# Editing a minibinder against a Streptomyces MarR family regulator

The target is a MarR family winged helix-turn-helix transcriptional regulator from an unclassified Streptomyces.

Target sequence: MHGLAQDGDEPYALTGERPIAGRLFSSLQLINSAVDARTNPIYHRHGIHRADYPVLDALARHRPTPVLAPTELARRLAITTGALTPRLDRLEAAGLIQRLSVPRDRRRLHIRLTPAGRRCVQAVGLDLSSHLQETVQSMGKNQLDELASLLKALERCLRT

Starting binder: SNYDELFDAIFEILFALEEELAANPSSPLAKVMKEIIPTLDDIALIILEIYEIEQQEEDEENEEEREELLEELEEKVEEFLSNAAEFLEIYAAQ

All structures and binding outcomes described here were computed, and none was measured experimentally.

## F15->Y/D42->N/L45->I

The first variant, F15->Y/D42->N/L45->I, ranked worse than the starting design. On binder helix 1, Y15 added a hydrogen bond to the target's L113 backbone. On helix 2, N42 lay against target P103 as D42 had, but I45 gave up target P103 and H110, keeping L100 and picking up V102. The β-branched isoleucine may have fitted that surface less well than leucine.

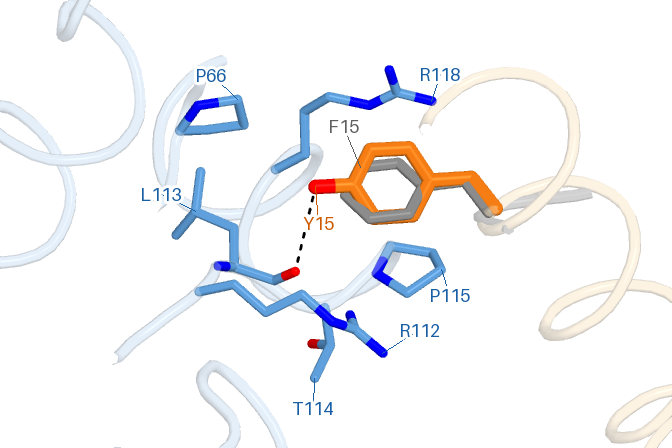
F15->Y near target L113, P115 and R118, with the old side chain in gray, the new one in orange and target residues in blue. Throughout, dashed lines are the polar contacts of just the one model drawn; a bond that most other predictions lack is treated as absent in the text.

## F15->W/L48->N/E89->R

The calculation favored F15->W/L48->N/E89->R, which became the incumbent. W15 hydrogen-bonded to the target's L113 backbone while resting against P115 and R118, a natural arrangement for a broad ring with an NH donor. On helix 2, L48 had only leaned on target T65, whereas N48 hydrogen-bonded to T65 and H110 and touched V67. R89, on helix 3, made no lasting contact. Either W15 or N48, or both, could explain the gain.

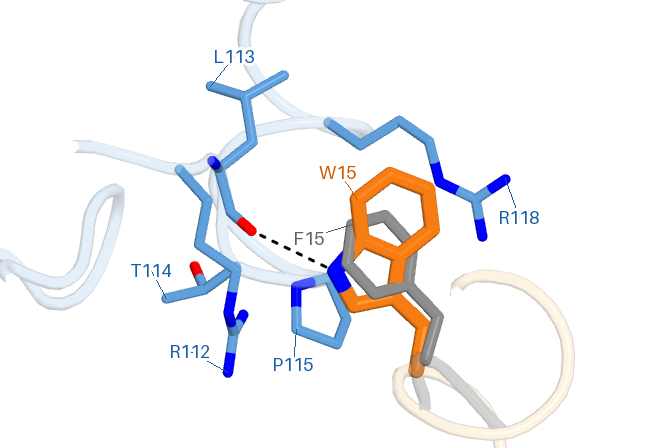
F15->W beside target L113, T114, P115 and R118.

## E49->K/Y51->F/E65->L

E49->K/Y51->F/E65->L came out behind the incumbent in the prediction. Binder E49 had formed a salt bridge with R108 in a target loop, and lysine put a positive charge there instead, the likeliest cause. F51 kept the tyrosine's contacts with target P64 and T65, and binder E65 had only grazed target R104 before it was replaced.

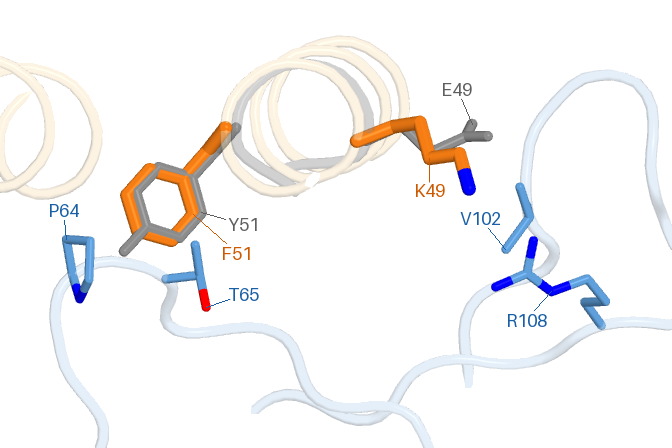
Y51->F and E49->K with target P64, T65 and R108.

## E18->Q/L45->I

Predicted binding was sharply reduced by E18->Q/L45->I. On helix 1, Q18 traded a salt bridge with the target's strand residue R112 for a neutral hydrogen bond. I45 again shifted toward target V102, leaving V67 and P103. Binder Y3 and D4 also lost their hold on the target loop at R63 and P64, suggesting a disturbance beyond the edited sites.

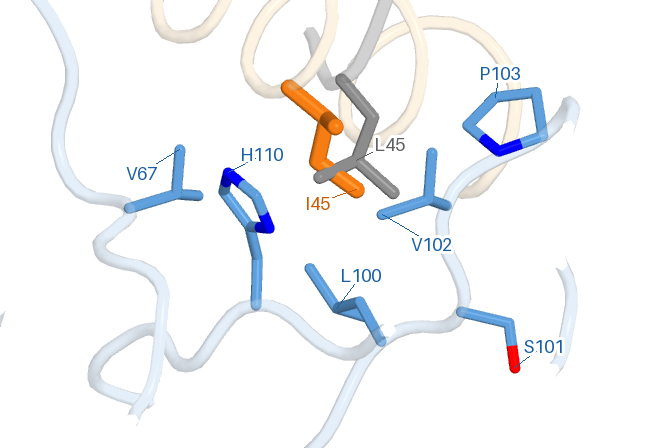
L45->I among target V67, L100, V102, P103 and H110.

## Y3->F/E18->Q/Y51->F

Y3->F/E18->Q/Y51->F scored below the incumbent. Both phenylalanines stayed against target P64, although F51 lost T65. Q18 hydrogen-bonded to target Q98 and R112 but could not offer the arginine a counter-charge. Two setbacks sharing E18->Q suggested that the acid mattered, though that edit was never made alone.

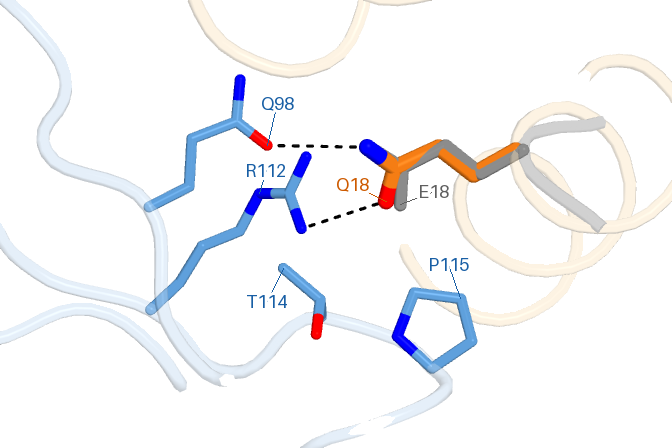
E18->Q near target Q98, R112 and P115.

## E19->D/E49->D

With E19->D/E49->D, predicted binding improved, and both edits passed into a new incumbent. D19, on helix 1, kept the salt bridge to target R119 and the contact with P115, while D49 still paired with target R108. The unchanged partners did not explain the gain. Aspartate is a methylene shorter than glutamate, so it may have held the same charges with less flexibility to lose.

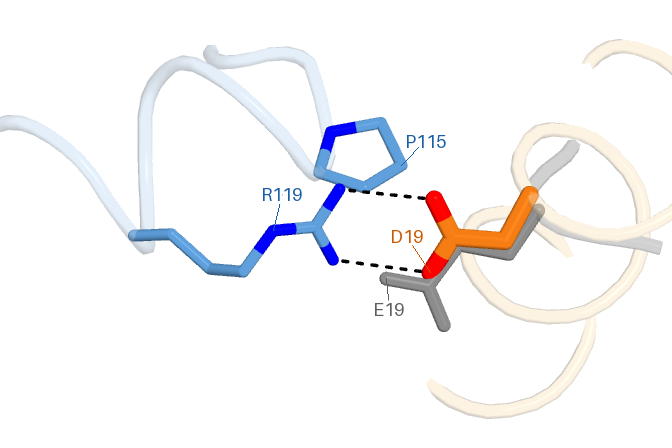
E19->D next to target P115 and R119.

## D41->N/N48->L/D49->E

The calculation disfavored D41->N/N48->L/D49->E. On helix 2, N41 replaced a salt bridge to target R112 with a hydrogen bond. L48 still touched target T65 and V67, but its hydrocarbon side chain could not reproduce the hydrogen bonds to T65 and H110. E49 reached target R104 as well as R108, yet that extra pairing did not rescue the variant.

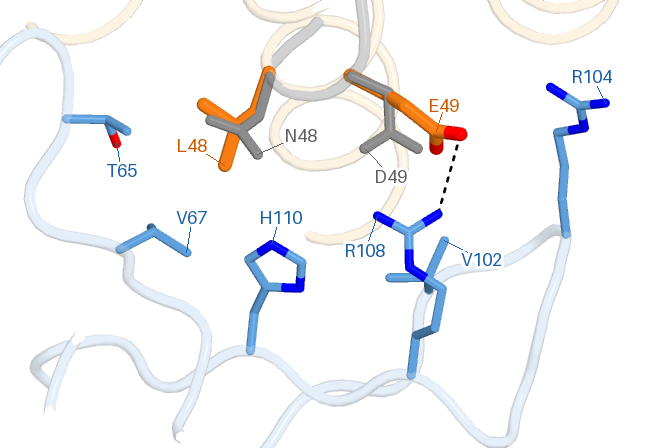
N48->L and D49->E with target T65, V67, H110, R104 and R108.

## W15->Y/D19->S/D49->S

W15->Y/D19->S/D49->S ranked worse than the incumbent. Y15 preserved the tryptophan's contacts, including the hydrogen bond to the target's L113 backbone. The serines, short and uncharged, did much less: S19 only brushed target P115 and R119, and S49 no longer engaged R108. The missing salt bridges were the most plausible explanation.

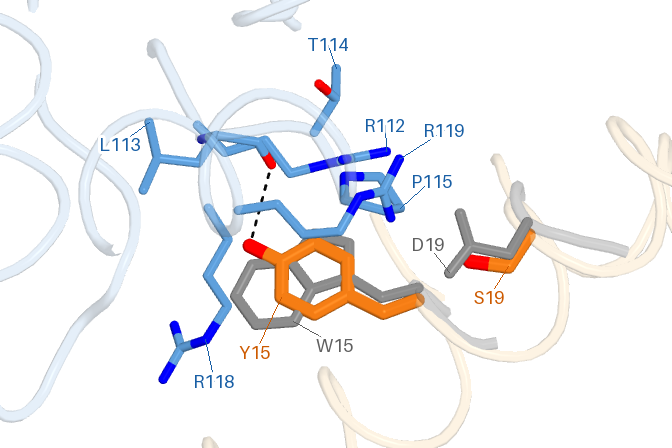
W15->Y and D19->S along target L113, P115, R118 and R119.

## F11->M/Y91->K

F11->M/Y91->K left predicted binding essentially unchanged, and the incumbent stayed. On helix 1, F11 had lain against target P66 and R112, and methionine kept only P66. Binder position 91, on helix 3, had no steady target contact with either residue. A flexible hydrophobic side chain apparently served about as well as the ring at position 11.

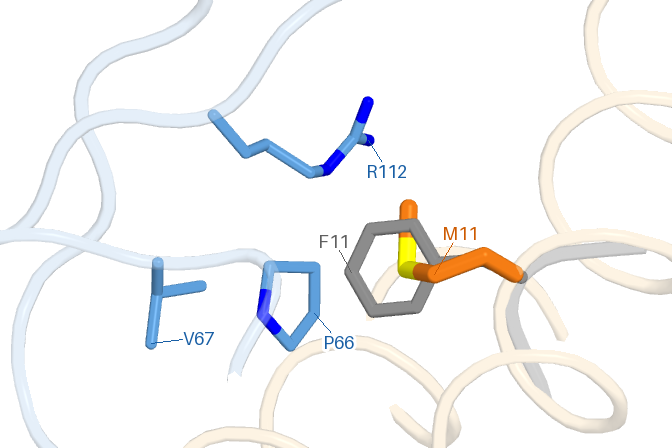
F11->M near target P66, V67 and R112.

## D8->R/F11->M/D42->L

D8->R/F11->M/D42->L scored about level with the incumbent and was not kept. M11 behaved as before, and L42 took over the contact with target P103, though binder L45 lost its own. On helix 1, R8 turned a salt bridge with target R63 into a meeting of like charges. Either that bridge contributed little, perhaps because binder D4 also paired with R63, or another edit offset the cost.

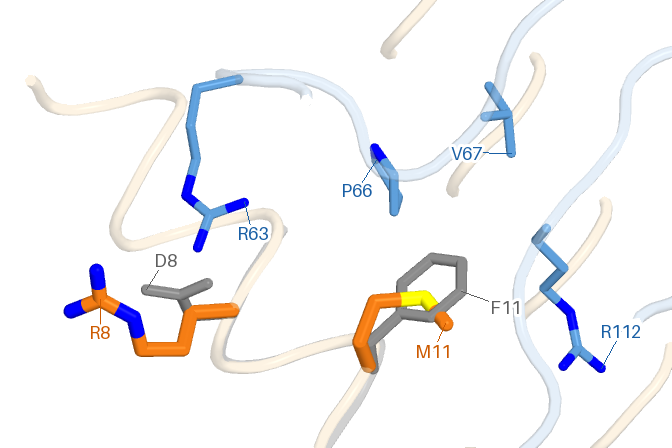
F11->M and D8->R with target R63, P66 and R112.

## F11->W/W15->F/D19->E

In the prediction, F11->W/W15->F/D19->E fell behind. W11 kept target P66 but exchanged R112 for L113. F15 covered the same target residues as tryptophan but had no donor for the L113 backbone, and E19 retained the bridge to R119. The lost hydrogen bond, extra bulk at 11 or longer acid could each have contributed, despite a new bridge from binder E12 to target R118.

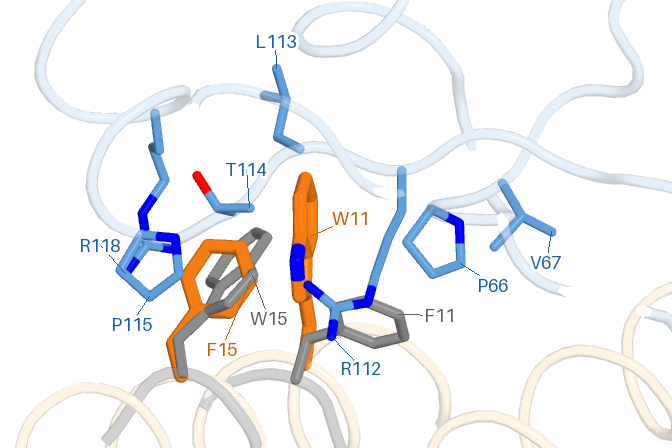
W15->F and F11->W near target P66, R112, L113, P115 and R118.

## L6->I/D41->N

L6->I/D41->N ranked about the same as the incumbent, which was retained. Binder position 6, on helix 1, made no lasting target contact before or after. N41 stayed against target L100 and hydrogen-bonded to R112, so the charge at 41 seemed dispensable. That shifted suspicion for the D41->N/N48->L/D49->E result onto positions 48 and 49.

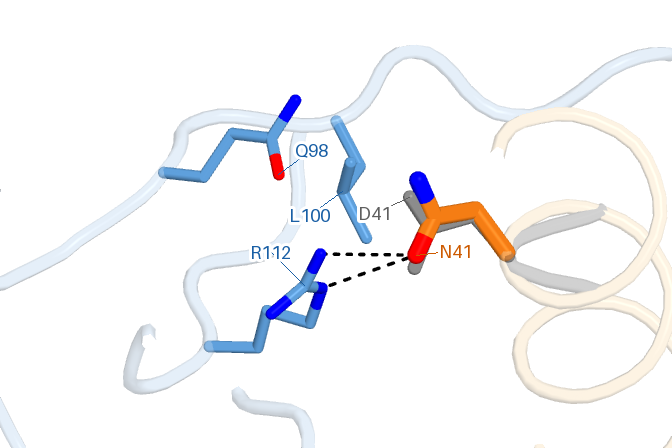
D41->N beside target Q98, L100 and R112.

## F11->Y/L45->F

F11->Y/L45->F was strongly disfavored by the calculation. Y11 added target T65 and V67 to its neighbors, and F45 touched the same residues as leucine. Meanwhile, binder Y3 and D4 lost target P64, and binder F7 lost P66. The larger side chains may have pushed the start of helix 1 off that loop, although which was responsible remained unclear.

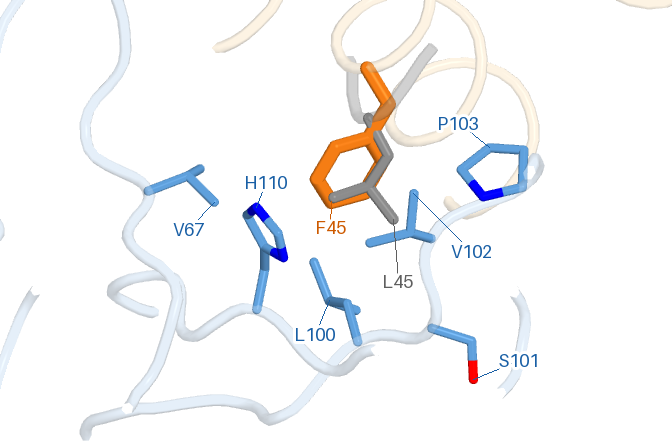
L45->F among target V67, L100, P103 and H110.

## L14->D/N48->Q

L14->D/N48->Q scored far below the incumbent. On helix 1, D14 formed a salt bridge with target R112, where leucine had made a nonpolar contact. Q48, a methylene longer than asparagine, lost the hydrogen bonds to target T65 and H110 and the contact with V67. The amide's reach probably mattered, and crowding another acid beside binder E18 and D41 may have cost more than the bridge returned.

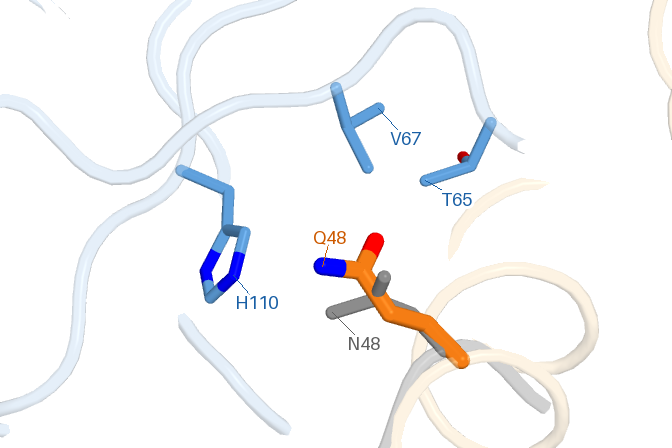
N48->Q near target T65, V67 and H110.

## D19->N/D49->T/E72->D

D19->N/D49->T/E72->D came out far behind in the prediction. N19 stayed on target P115 but lost the bridge to R119, and T49 lost hold of R108. On helix 3, D72 maintained the glutamate's pairing with target R104. As with the serines, neutralizing binder positions 19 and 49 together looked costly, though their shares could not be separated.

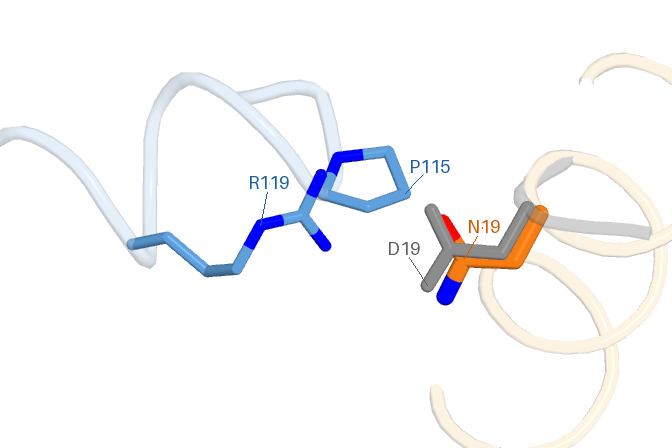
D19->N next to target P115 and R119.

## F11->M/D41->R

F11->M/D41->R ranked far worse, and the calculation could not place the binder with confidence, leaving no reliable contacts to read. Since M11 had been tolerated twice, R41 was the likely cause. In the incumbent's arrangement, it would have put a long, positive side chain against target L100 and R112, a much harsher change than asparagine.

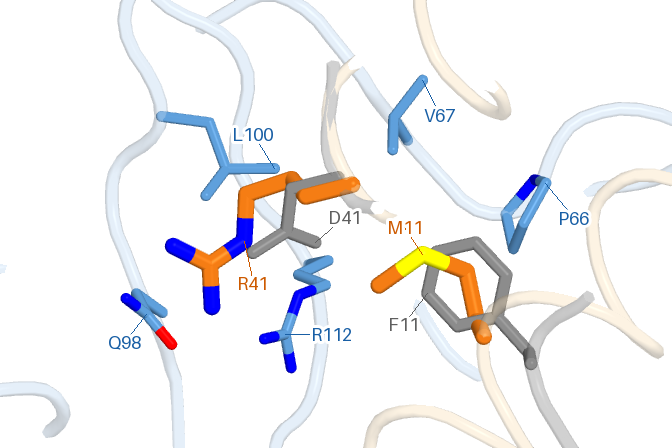
F11->M and D41->R, laid onto the incumbent's pose, with target P66, L100 and R112.

## The final design

The best design was the incumbent established by E19->D/E49->D, carrying F15->W/E19->D/L48->N/E49->D/E89->R relative to the start. It ranked better than the starting design, and its interface was predicted with confidence.

Final binder: SNYDELFDAIFEILWALEDELAANPSSPLAKVMKEIIPTLDDIALIINDIYEIEQQEEDEENEEEREELLEELEEKVEEFLSNAAEFLRIYAAQ

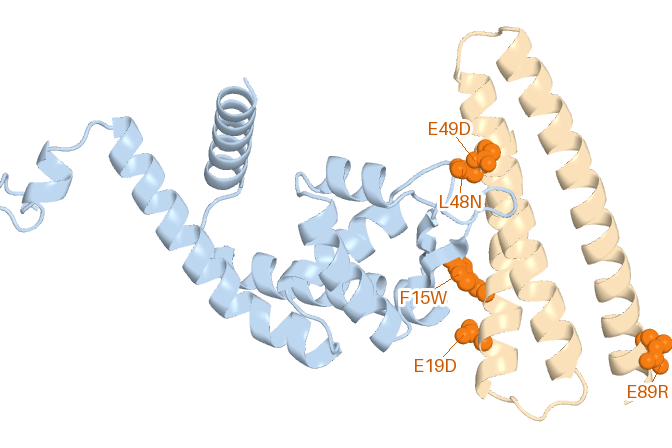
The final complex, with the target in pale blue, the binder in pale orange and the side chains that differ from the start as orange spheres.

## What the predictions favor against this target

The predictions favored acids facing the target's arginines: binder E18 at R112, D19 at R119 and D49 at R108, with aspartate preferred at 19 and 49 when changed together. Binder D4 and E72 also paired with target R63 and R104, though neither charge was removed to test it. Some bridges seemed optional, since variants with R8 or N41 held level.

Binder position 15 was best served by tryptophan, covering target P115 and R118 and donating to the L113 backbone, although tyrosine made the same bond. Position 48 suited asparagine, with the reach to hydrogen-bond to target T65 and H110. Leucine remained the choice at 14, against target R112, and at 45, against V67, L100, P103 and H110. Binder Y3, F7, F11 and Y51 supplied rings for the target's P64 to P66 loop, with methionine acceptable at 11.

The changes to avoid, by these predictions, were positive charge at binder 41 or 49, neutral replacements at 18, 19 and 49, an acid at 14, isoleucine or phenylalanine at 45, leucine or glutamine at 48, and larger rings at 11. Because every variant combined edits, each of these preferences remained an inference.